The target is EthD, an ethyl tert-butyl ether degradation protein from Halomonas, and the sequence used here may be a single domain of it. Its binding site spans helices, a loop and a strand, mixing hydrophobic side chains with acidic ones.

Target sequence: MIEVLVLYANRDGMRFDDDYFLKKHVELAKRLLRPYGLNYMRITRGSDRMSPYHAVAHLGIDSLDSFKAAIDTIGSTLFEDIPRFTDVEPLIQVSQVVWEQRLS

The starting binder is a 118-residue nanobody: EVQLVESGGGVVQPGRSLRLSCAASGFLLMFYTLHWVRQAPGKGLEWIGNIGLDGKTNYNPSLKSLVTISRDDSTNTLYLQMNSLRAEDTAIYYCARQHIVRPGGFYWGKGTLVTVSS

A model of the two together, with the target as the first chain:
Amino acid sequence: MIEVLVLYANRDGMRFDDDYFLKKHVELAKRLLRPYGLNYMRITRGSDRMSPYHAVAHLGIDSLDSFKAAIDTIGSTLFEDIPRFTDVEPLIQVSQVVWEQRLS
Amino acid sequence: EVQLVESGGGVVQPGRSLRLSCAASGFLLMFYTLHWVRQAPGKGLEWIGNIGLDGKTNYNPSLKSLVTISRDDSTNTLYLQMNSLRAEDTAIYYCARQHIVRPGGFYWGKGTLVTVSS
Repeated sequence: MIEVLVLYANRDGMRFDDDYFLKKHVELAKRLLRPYGLNYMRITRGSDRMSPYHAVAHLGIDSLDSFKAAIDTIGSTLFEDIPRFTDVEPLIQVSQVVWEQRLS
Repeated sequence: EVQLVESGGGVVQPGRSLRLSCAASGFLLMFYTLHWVRQAPGKGLEWIGNIGLDGKTNYNPSLKSLVTISRDDSTNTLYLQMNSLRAEDTAIYYCARQHIVRPGGFYWGKGTLVTVSS
């Protein structure tokens, strides 16, 4: 299993439409990625303006190969939506899940 | 940190072929539209072509029959194959990463010099 982080840094004067992001973009991403092994999605918002990141998307995906297939097929559709809600260039980190436990 | 490092340049004879590499670090190439651009001595920038997220390529029509762009996601490397090199192909060759939110914005490599000479 891999986890993909999409991080949007806090910057003075940035545009970030939180309503569009949560109501439109997250729904688009869920719909387009589900056939490619999306297992979970979590969106977090920085606690305040001093946080390094305004928002972080956490995507759990079956494998790197599944994610590559998604990007090859629907990646353009997904990334072309980003300017509709922000002028912040996203940082994208792809990681291997090496430990996980749900406590409760 | 984000880096693009071109390599494979040098002096080559007319009519020969050459493959340039662009090694990326600090990001994965697969998420971006990637370009090759060149600048001949005393000239402006000339767009060679690009490769999209889906692997589809677009080329400058004047160069289409002479160049091929590819990428290898497993090594995070972009390539430019050039065939039938001519003296007018002498230039500094750059790879560039297109911004997602600002399509007119680019992150540029440092360039590699190709000299086509007898």

Numbering runs sequentially along each chain, with no antibody scheme. All structures and binding effects here are computed, and none has been measured in a lab.

At the start, the nanobody's CDR1 loop reaches from target Phe67 and Ile71 across to Ile92 and Val94. CDR2 lies against the helical stretch around target Gly75 and Phe79, while CDR3 follows the loop around target Glu89. Each mutant is built on the running best, and its mutations carry forward only if predicted binding improves.

## Mutant 1: position 100

In CDR3, isoleucine 100 changes to leucine. The isoleucine rests against target Phe79, Ile82, Glu89 and Pro90, with a backbone hydrogen bond to Glu89. The predicted affinity conferred by leucine trails that of the running best. The hydrogen bond survives but the Ile82 contact goes, suggesting that isoleucine's branching fits better.

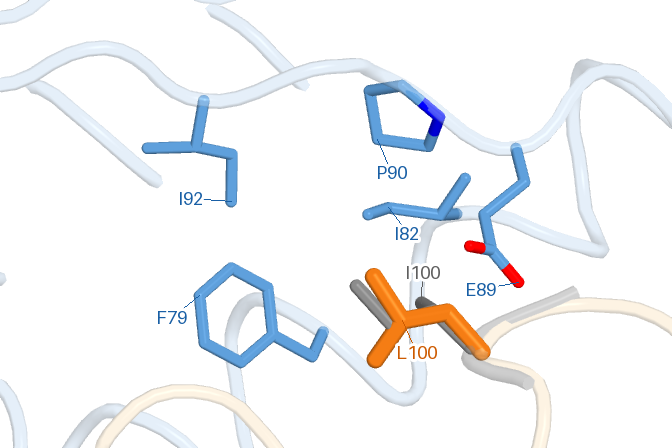
Isoleucine 100 (old side chain, gray) to leucine (new, orange), with target residues including Phe79, Ile82 and Glu89 in blue. Here and below, any dashes link polar atoms that lie close in one sampled model; only those that persist from model to model count as bonds in the text.

## Mutant 2: positions 31 and 97

This mutant takes phenylalanine 31 to tryptophan and arginine 97 to leucine. The phenylalanine, in CDR1, sits among target Phe67, Ile71, Phe79, Ile92 and Val94, while the CDR3 arginine grazes Glu89. Together, the changes sharply decrease predicted affinity. No reliable pose emerges, so crowding by the larger tryptophan is only a guess.

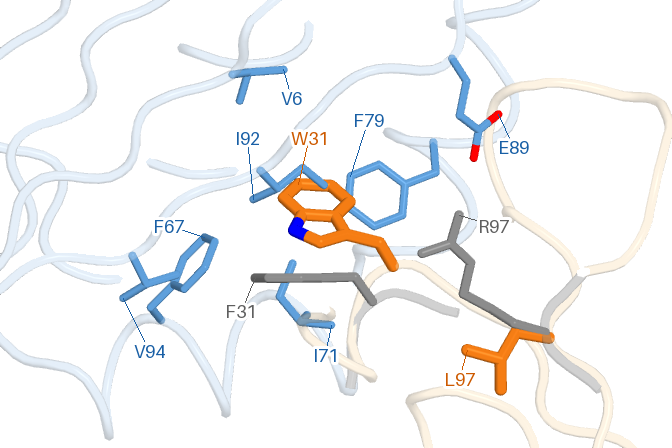
Tryptophan 31 and leucine 97, overlaid on the earlier pose, with target Phe67, Phe79 and Glu89.

## Mutant 3: position 53

CDR2's leucine 53, which lies against target Ile71, Gly75 and Phe79, changes to serine. The computed verdict is reduced binding. Serine only brushes target Ile71, Asp72, Ser76 and Phe79, and is probably too small and polar to cover this patch.

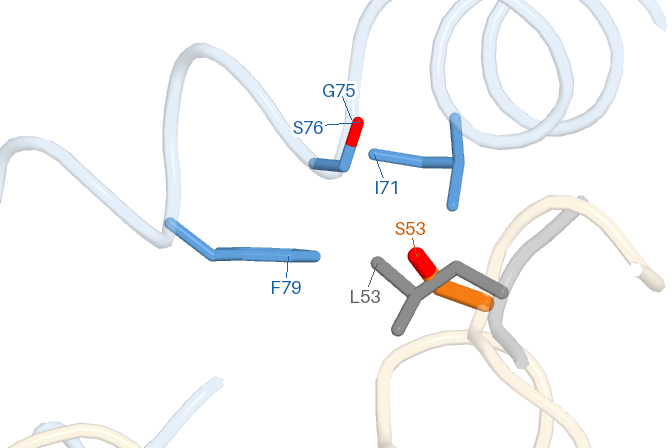
Leucine 53 to serine, with target Ile71, Gly75, Ser76 and Phe79.

## Mutant 4: position 54

Next door, aspartate 54 changes to tyrosine. The aspartate makes only glancing contact with target Asp72. The modelled affinity with tyrosine falls far below that of the running best. The ring settles against target Asp72 and Ser76, so contact actually grows, leaving the loss unexplained.

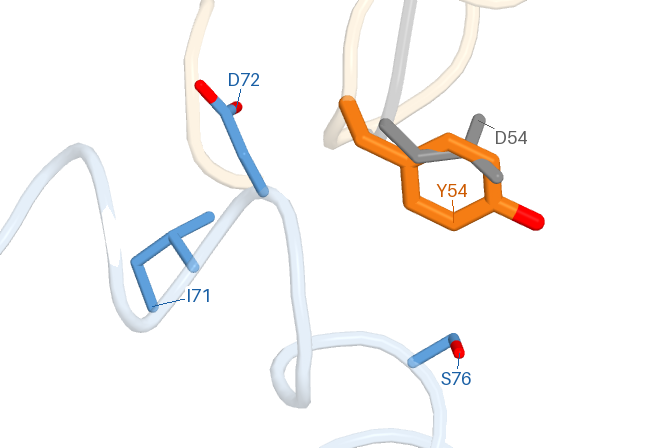
Aspartate 54 to tyrosine, with target Ile71, Asp72 and Ser76.

## Mutant 5: position 31

Phenylalanine 31, nestled among target Phe67, Ile71, Phe79, Ile92 and Val94, changes to leucine. This increases the binder's predicted affinity, and the mutant becomes the running best. Leucine gives up Val94 but keeps the other contacts. A smaller, more flexible hydrophobic side chain may sit more comfortably in this cluster.

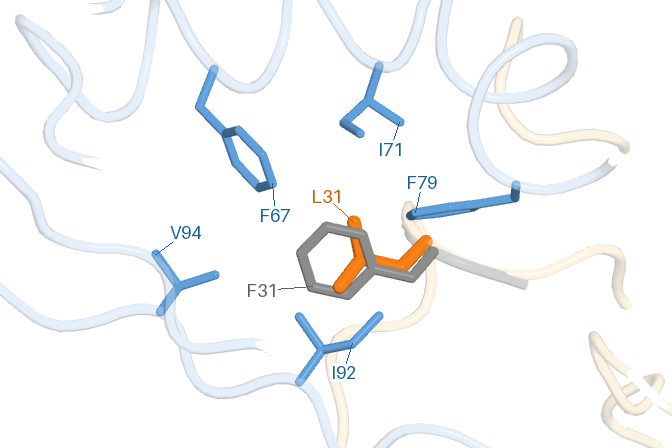
Phenylalanine 31 to leucine, with target Phe67, Ile71, Phe79, Ile92 and Val94.

## Mutant 6: positions 54 and 100

Aspartate 54, at the edge of target Asp72, changes to histidine, and isoleucine 100, against target Phe79, Ile82, Glu89 and Pro90, to aspartate. The predicted verdict is greatly reduced binding. The complex cannot be modelled with confidence. An acid among hydrophobic residues and beside Glu89 is a plausible cause, though histidine may contribute.

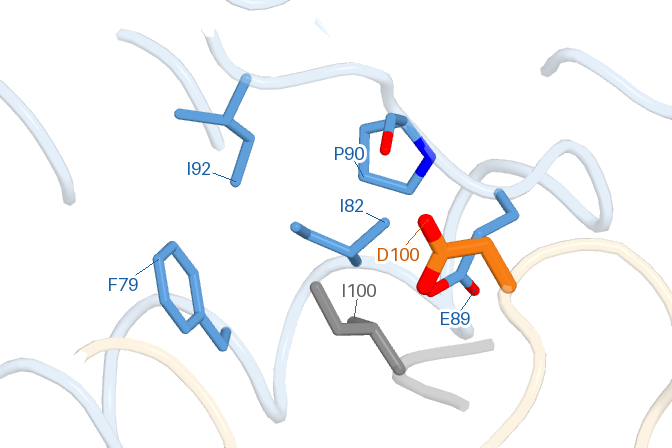
Isoleucine 100 to aspartate, overlaid on the earlier pose, with target Phe79, Ile82 and Glu89.

## Mutant 7: position 53

Leucine 53, covering target Ile71, Gly75 and Phe79, now changes to tyrosine. The expected affinity trails that of the running best. Tyrosine picks up target Ser76 but loses Ile71, while binder His99 moves against target Glu89. Serine also loosened the Ile71 contact, which hints that it matters.

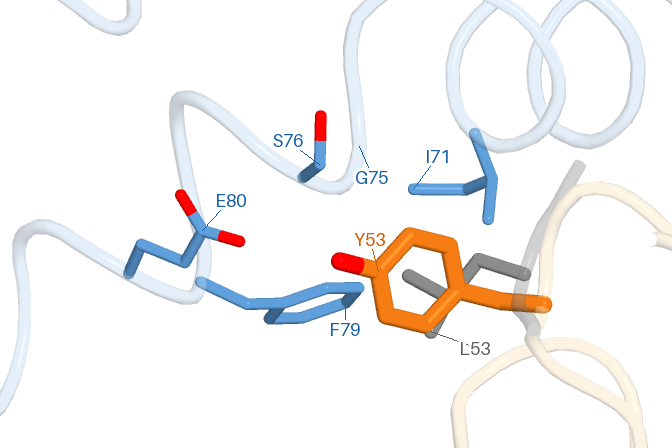
Leucine 53 to tyrosine, with target Ile71, Gly75, Ser76 and Phe79.

## Mutant 8: positions 31 and 54

Leucine 31 changes to histidine and aspartate 54 to arginine. The leucine touches target Phe67, Ile71, Phe79 and Ile92, and the aspartate skims Asp72. The pair greatly decreases the binder's computed affinity. The pose is uncertain. Burying a polar histidine could be costly, but arginine's effect cannot be separated out.

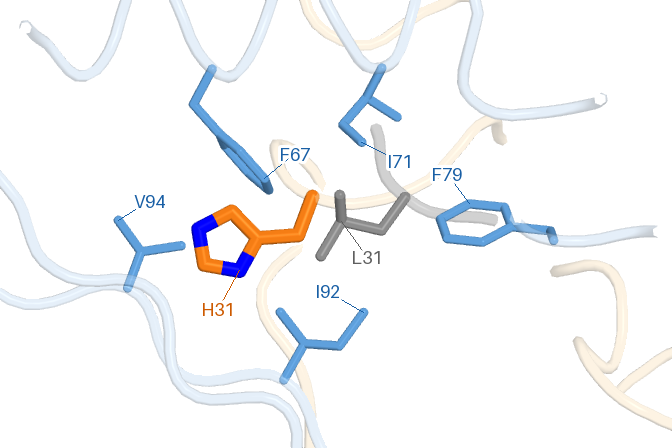
Leucine 31 to histidine, with target Phe67, Ile71, Phe79 and Ile92.

## Mutant 9: position 32

In CDR1, tyrosine 32 changes to aspartate. The tyrosine lightly touches target Glu89, Pro90 and Ile92. The modelled verdict is much weaker binding. The new negative charge lands near Glu89, which loses its salt bridge with binder Arg97, so charge repulsion is a likely contributor.

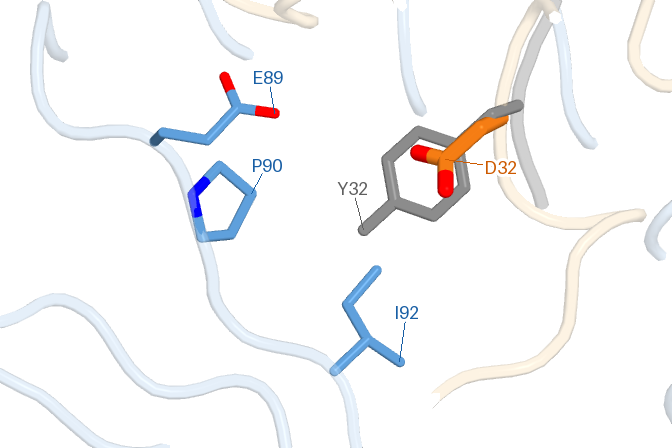
Tyrosine 32 to aspartate, with target Glu89, Pro90 and Ile92.

## Mutant 10: positions 30 and 32

Methionine 30, a CDR1 residue against target Phe67 and Lys68, changes to phenylalanine, and tyrosine 32, skimming target Glu89, Pro90 and Ile92, to isoleucine. The resulting predicted affinity falls short of the running best's. Phenylalanine adds target Ile71, while isoleucine finds no lasting contact. Losing the tyrosine may outweigh any gain from the new ring.

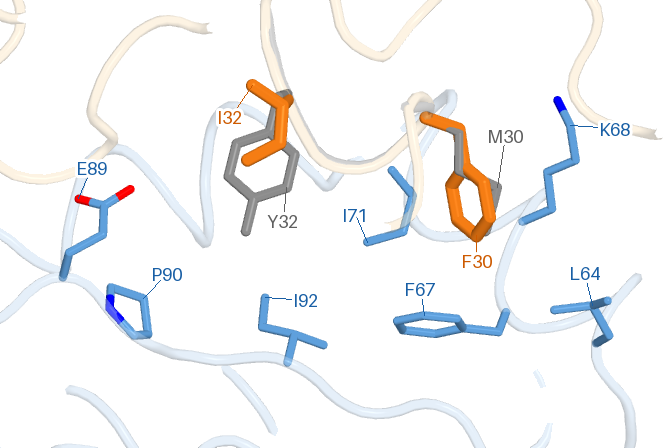
Phenylalanine 30 and isoleucine 32, with target Phe67, Lys68, Ile71 and Glu89.

## Mutant 11: positions 28 and 100

CDR1's leucine 28, resting on target Val94, changes to glutamate, and isoleucine 100, against target Phe79, Ile82, Glu89 and Pro90, to arginine. These changes lower the binder's expected affinity. Arginine keeps isoleucine's partners, but glutamate lets go of Val94, a possible cause. CDR3 contacts also shift: among other changes, binder Val101 loses its backbone hydrogen bond to Glu89, while binder Tyr107 gains a hydrogen bond there.

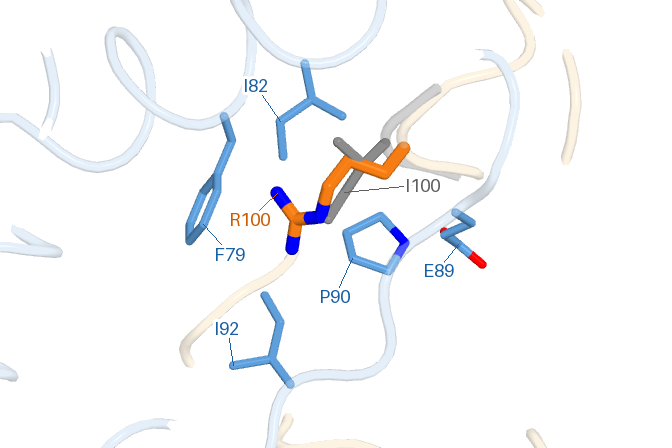
Isoleucine 100 to arginine, with target Phe79, Ile82, Glu89 and Pro90.

## Mutant 12: positions 55 and 99

Glycine 55 in CDR2 changes to lysine, and histidine 99 in CDR3 to asparagine. The glycine has no stable partner, and the histidine just reaches target Glu89. The computed verdict is improved binding, and both mutations carry forward. Lysine grazes target Asp72 and asparagine settles against Glu89, although binder Val101 loses its backbone hydrogen bond. Charge attraction, a closer fit or both could be responsible.

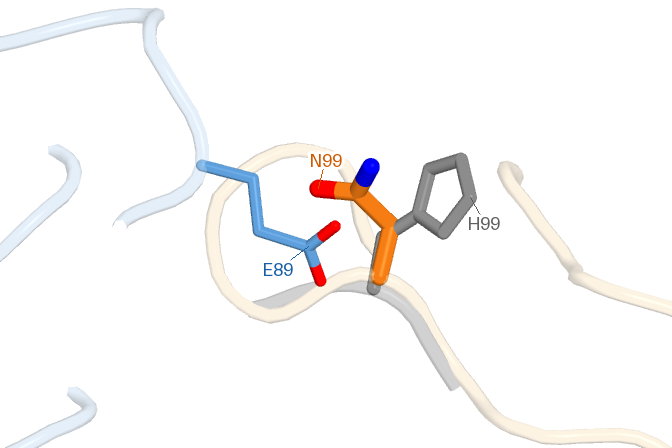
Histidine 99 to asparagine, with target Glu89.

## Mutant 13: positions 28 and 32

Leucine 28, on target Val94, changes to lysine, and tyrosine 32, brushing target Glu89 and Pro90, to aspartate. The predicted affinity lags far behind that of the running best. There is no trustworthy pose, but aspartate 32 was very costly alone and could account for this result too.

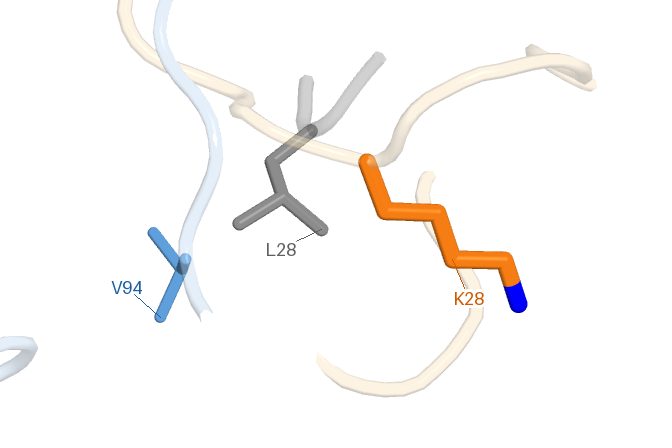
Leucine 28 to lysine, overlaid on the earlier pose, with target Val94.

## Mutant 14: positions 32 and 53

Tyrosine 32, near target Glu89 and Pro90, changes to serine, and leucine 53, on target Ile71, Gly75 and Phe79, to histidine. The combination steeply decreases modelled affinity. Histidine hydrogen bonds to target Ser76 and the Ile71 backbone, while serine makes no consistent contact. Binder Ile100 loses Phe79 and Pro90, and binder Asn99 loses Glu89. New hydrogen bonds, here and in CDR3, apparently cannot replace that packing.

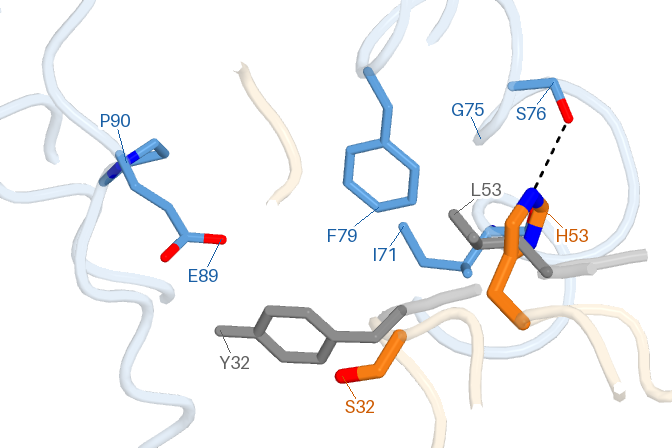
Serine 32 and histidine 53, with target Ile71, Ser76, Phe79 and Glu89.

## Mutant 15: positions 31 and 100

Leucine 31, among target Phe67, Ile71, Phe79 and Ile92, reverts to phenylalanine, and isoleucine 100, now touching target Phe79, Glu89 and Pro90, changes to valine. The predicted verdict is far weaker binding. Phenylalanine regains target Val94, valine trades Pro90 for Ile82, and binder Met30 and Asn99 lose Phe67 and Glu89, respectively. Undoing the earlier gain at position 31 probably explains part of the drop.

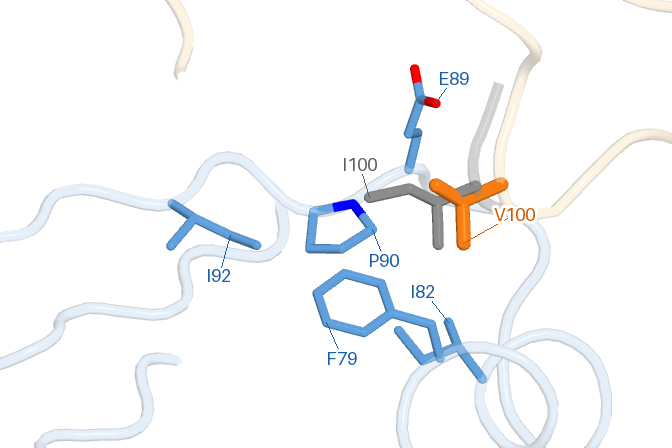
Isoleucine 100 to valine, with target Phe79, Ile82, Glu89 and Pro90.

## Mutant 16: position 28

Leucine 28, whose partner is target Val94, changes to serine. The computed affinity with serine trails that of the running best. The Val94 contact disappears, and binder Ile100 and Val101 lose target Pro90 and Ile82, respectively. Leucine's hydrophobic contact may help steady the whole interface.

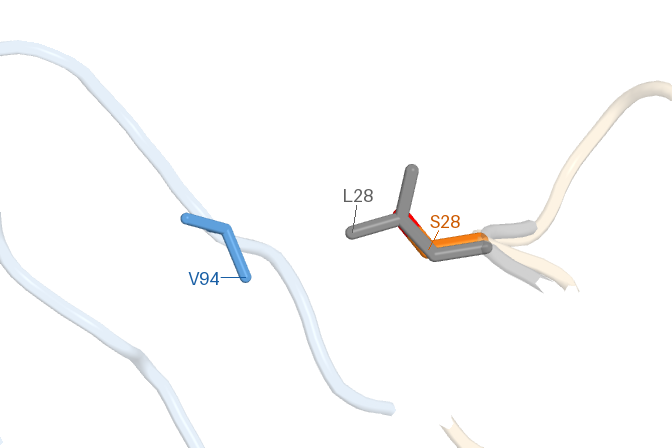
Leucine 28 to serine, with target Val94.

## Mutant 17: position 53

Leucine 53, against target Ile71, Gly75 and Phe79, changes to methionine. The swap leaves predicted affinity about the same, so leucine stays. Methionine keeps those contacts and adds target Ser76. Unlike serine or tyrosine, it offers a flexible, nonpolar chain that stays on Ile71, which may be why it is tolerated.

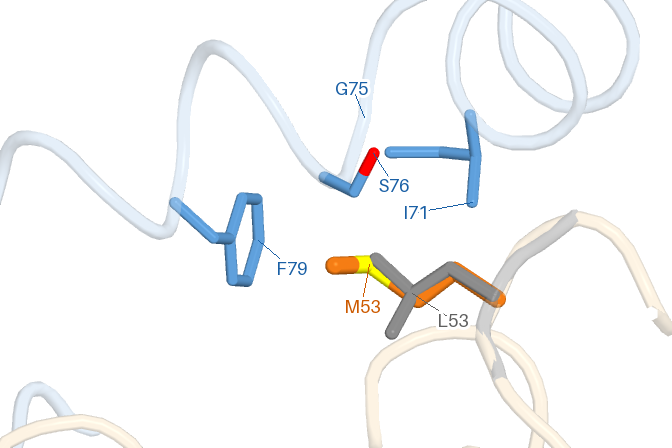
Leucine 53 to methionine, with target Ile71, Gly75, Ser76 and Phe79.

## Mutant 18: positions 30 and 33

In CDR1, methionine 30 changes to phenylalanine and threonine 33 to arginine. The methionine touches target Phe67 and Lys68, and the threonine has no regular contact. The modelled verdict is improved binding, making this the running best. Phenylalanine adds target Ile71, arginine finds no steady partner, and binder Ile100 loses target Pro90. The ring may help now that binder Tyr32 is retained, or arginine may attract the acidic site from a distance. Neither mutation is tested alone.

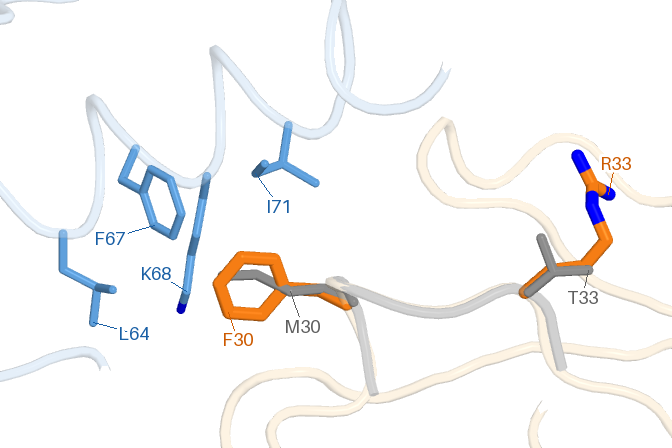
Phenylalanine 30 and arginine 33, with target Leu64, Phe67, Lys68 and Ile71.

## Mutant 19: position 30

Phenylalanine 30, lying on target Phe67, Lys68 and Ile71, changes to tyrosine. The predicted affinity roughly equals that of the running best, and phenylalanine stays. Tyrosine touches the same residues, though binder Val101 loses target Pro83. The added hydroxyl seems to matter little.

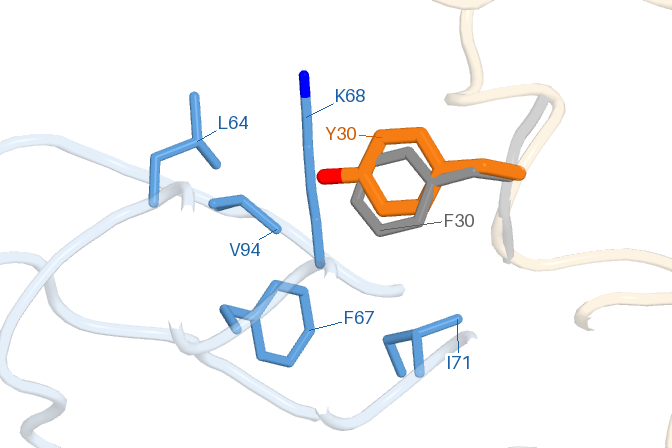
Phenylalanine 30 to tyrosine, with target Phe67, Lys68 and Ile71.

## What this target wants from a binder

The best design overall is mutant 18, with a confidently modelled interface and far better predicted binding than the start. It carries methionine 30 to phenylalanine, phenylalanine 31 to leucine, threonine 33 to arginine, glycine 55 to lysine and histidine 99 to asparagine.

Final sequence: EVQLVESGGGVVQPGRSLRLSCAASGFLLFLYRLHWVRQAPGKGLEWIGNIGLDKKTNYNPSLKSLVTISRDDSTNTLYLQMNSLRAEDTAIYYCARQNIVRPGGFYWGKGTLVTVSS

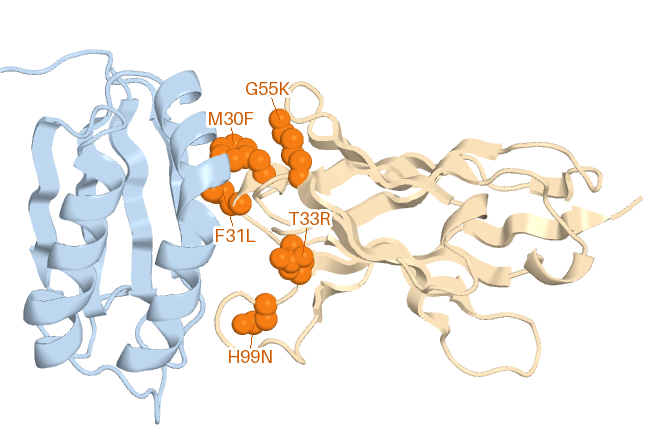
The final complex, with the target pale blue, the binder pale orange and side chains that differ from the start as orange spheres.

The predictions favor well-fitted hydrophobic side chains across the target's Phe67, Ile71, Phe79, Ile92 and Val94. On the binder, that means leucine at 28, leucine in preference to phenylalanine at 31, and leucine or methionine at 53. Phenylalanine and tyrosine serve about equally at 30.

Around target Glu89, the favored binder keeps Tyr32 nearby, a salt bridge from Arg97, packing and a backbone hydrogen bond from Ile100, and Val101 along the target's loop. Its Lys55 and Asn99 are supported only as a pair, as are Phe30 and Arg33.

The predictions disfavor serine at binder position 28, aspartate at 32, serine or tyrosine at 53, tyrosine at 54 and even leucine at 100. Extra contacts alone are a poor guide: the favored designs fit the hydrophobic surface and keep new negative charge away from target Glu89.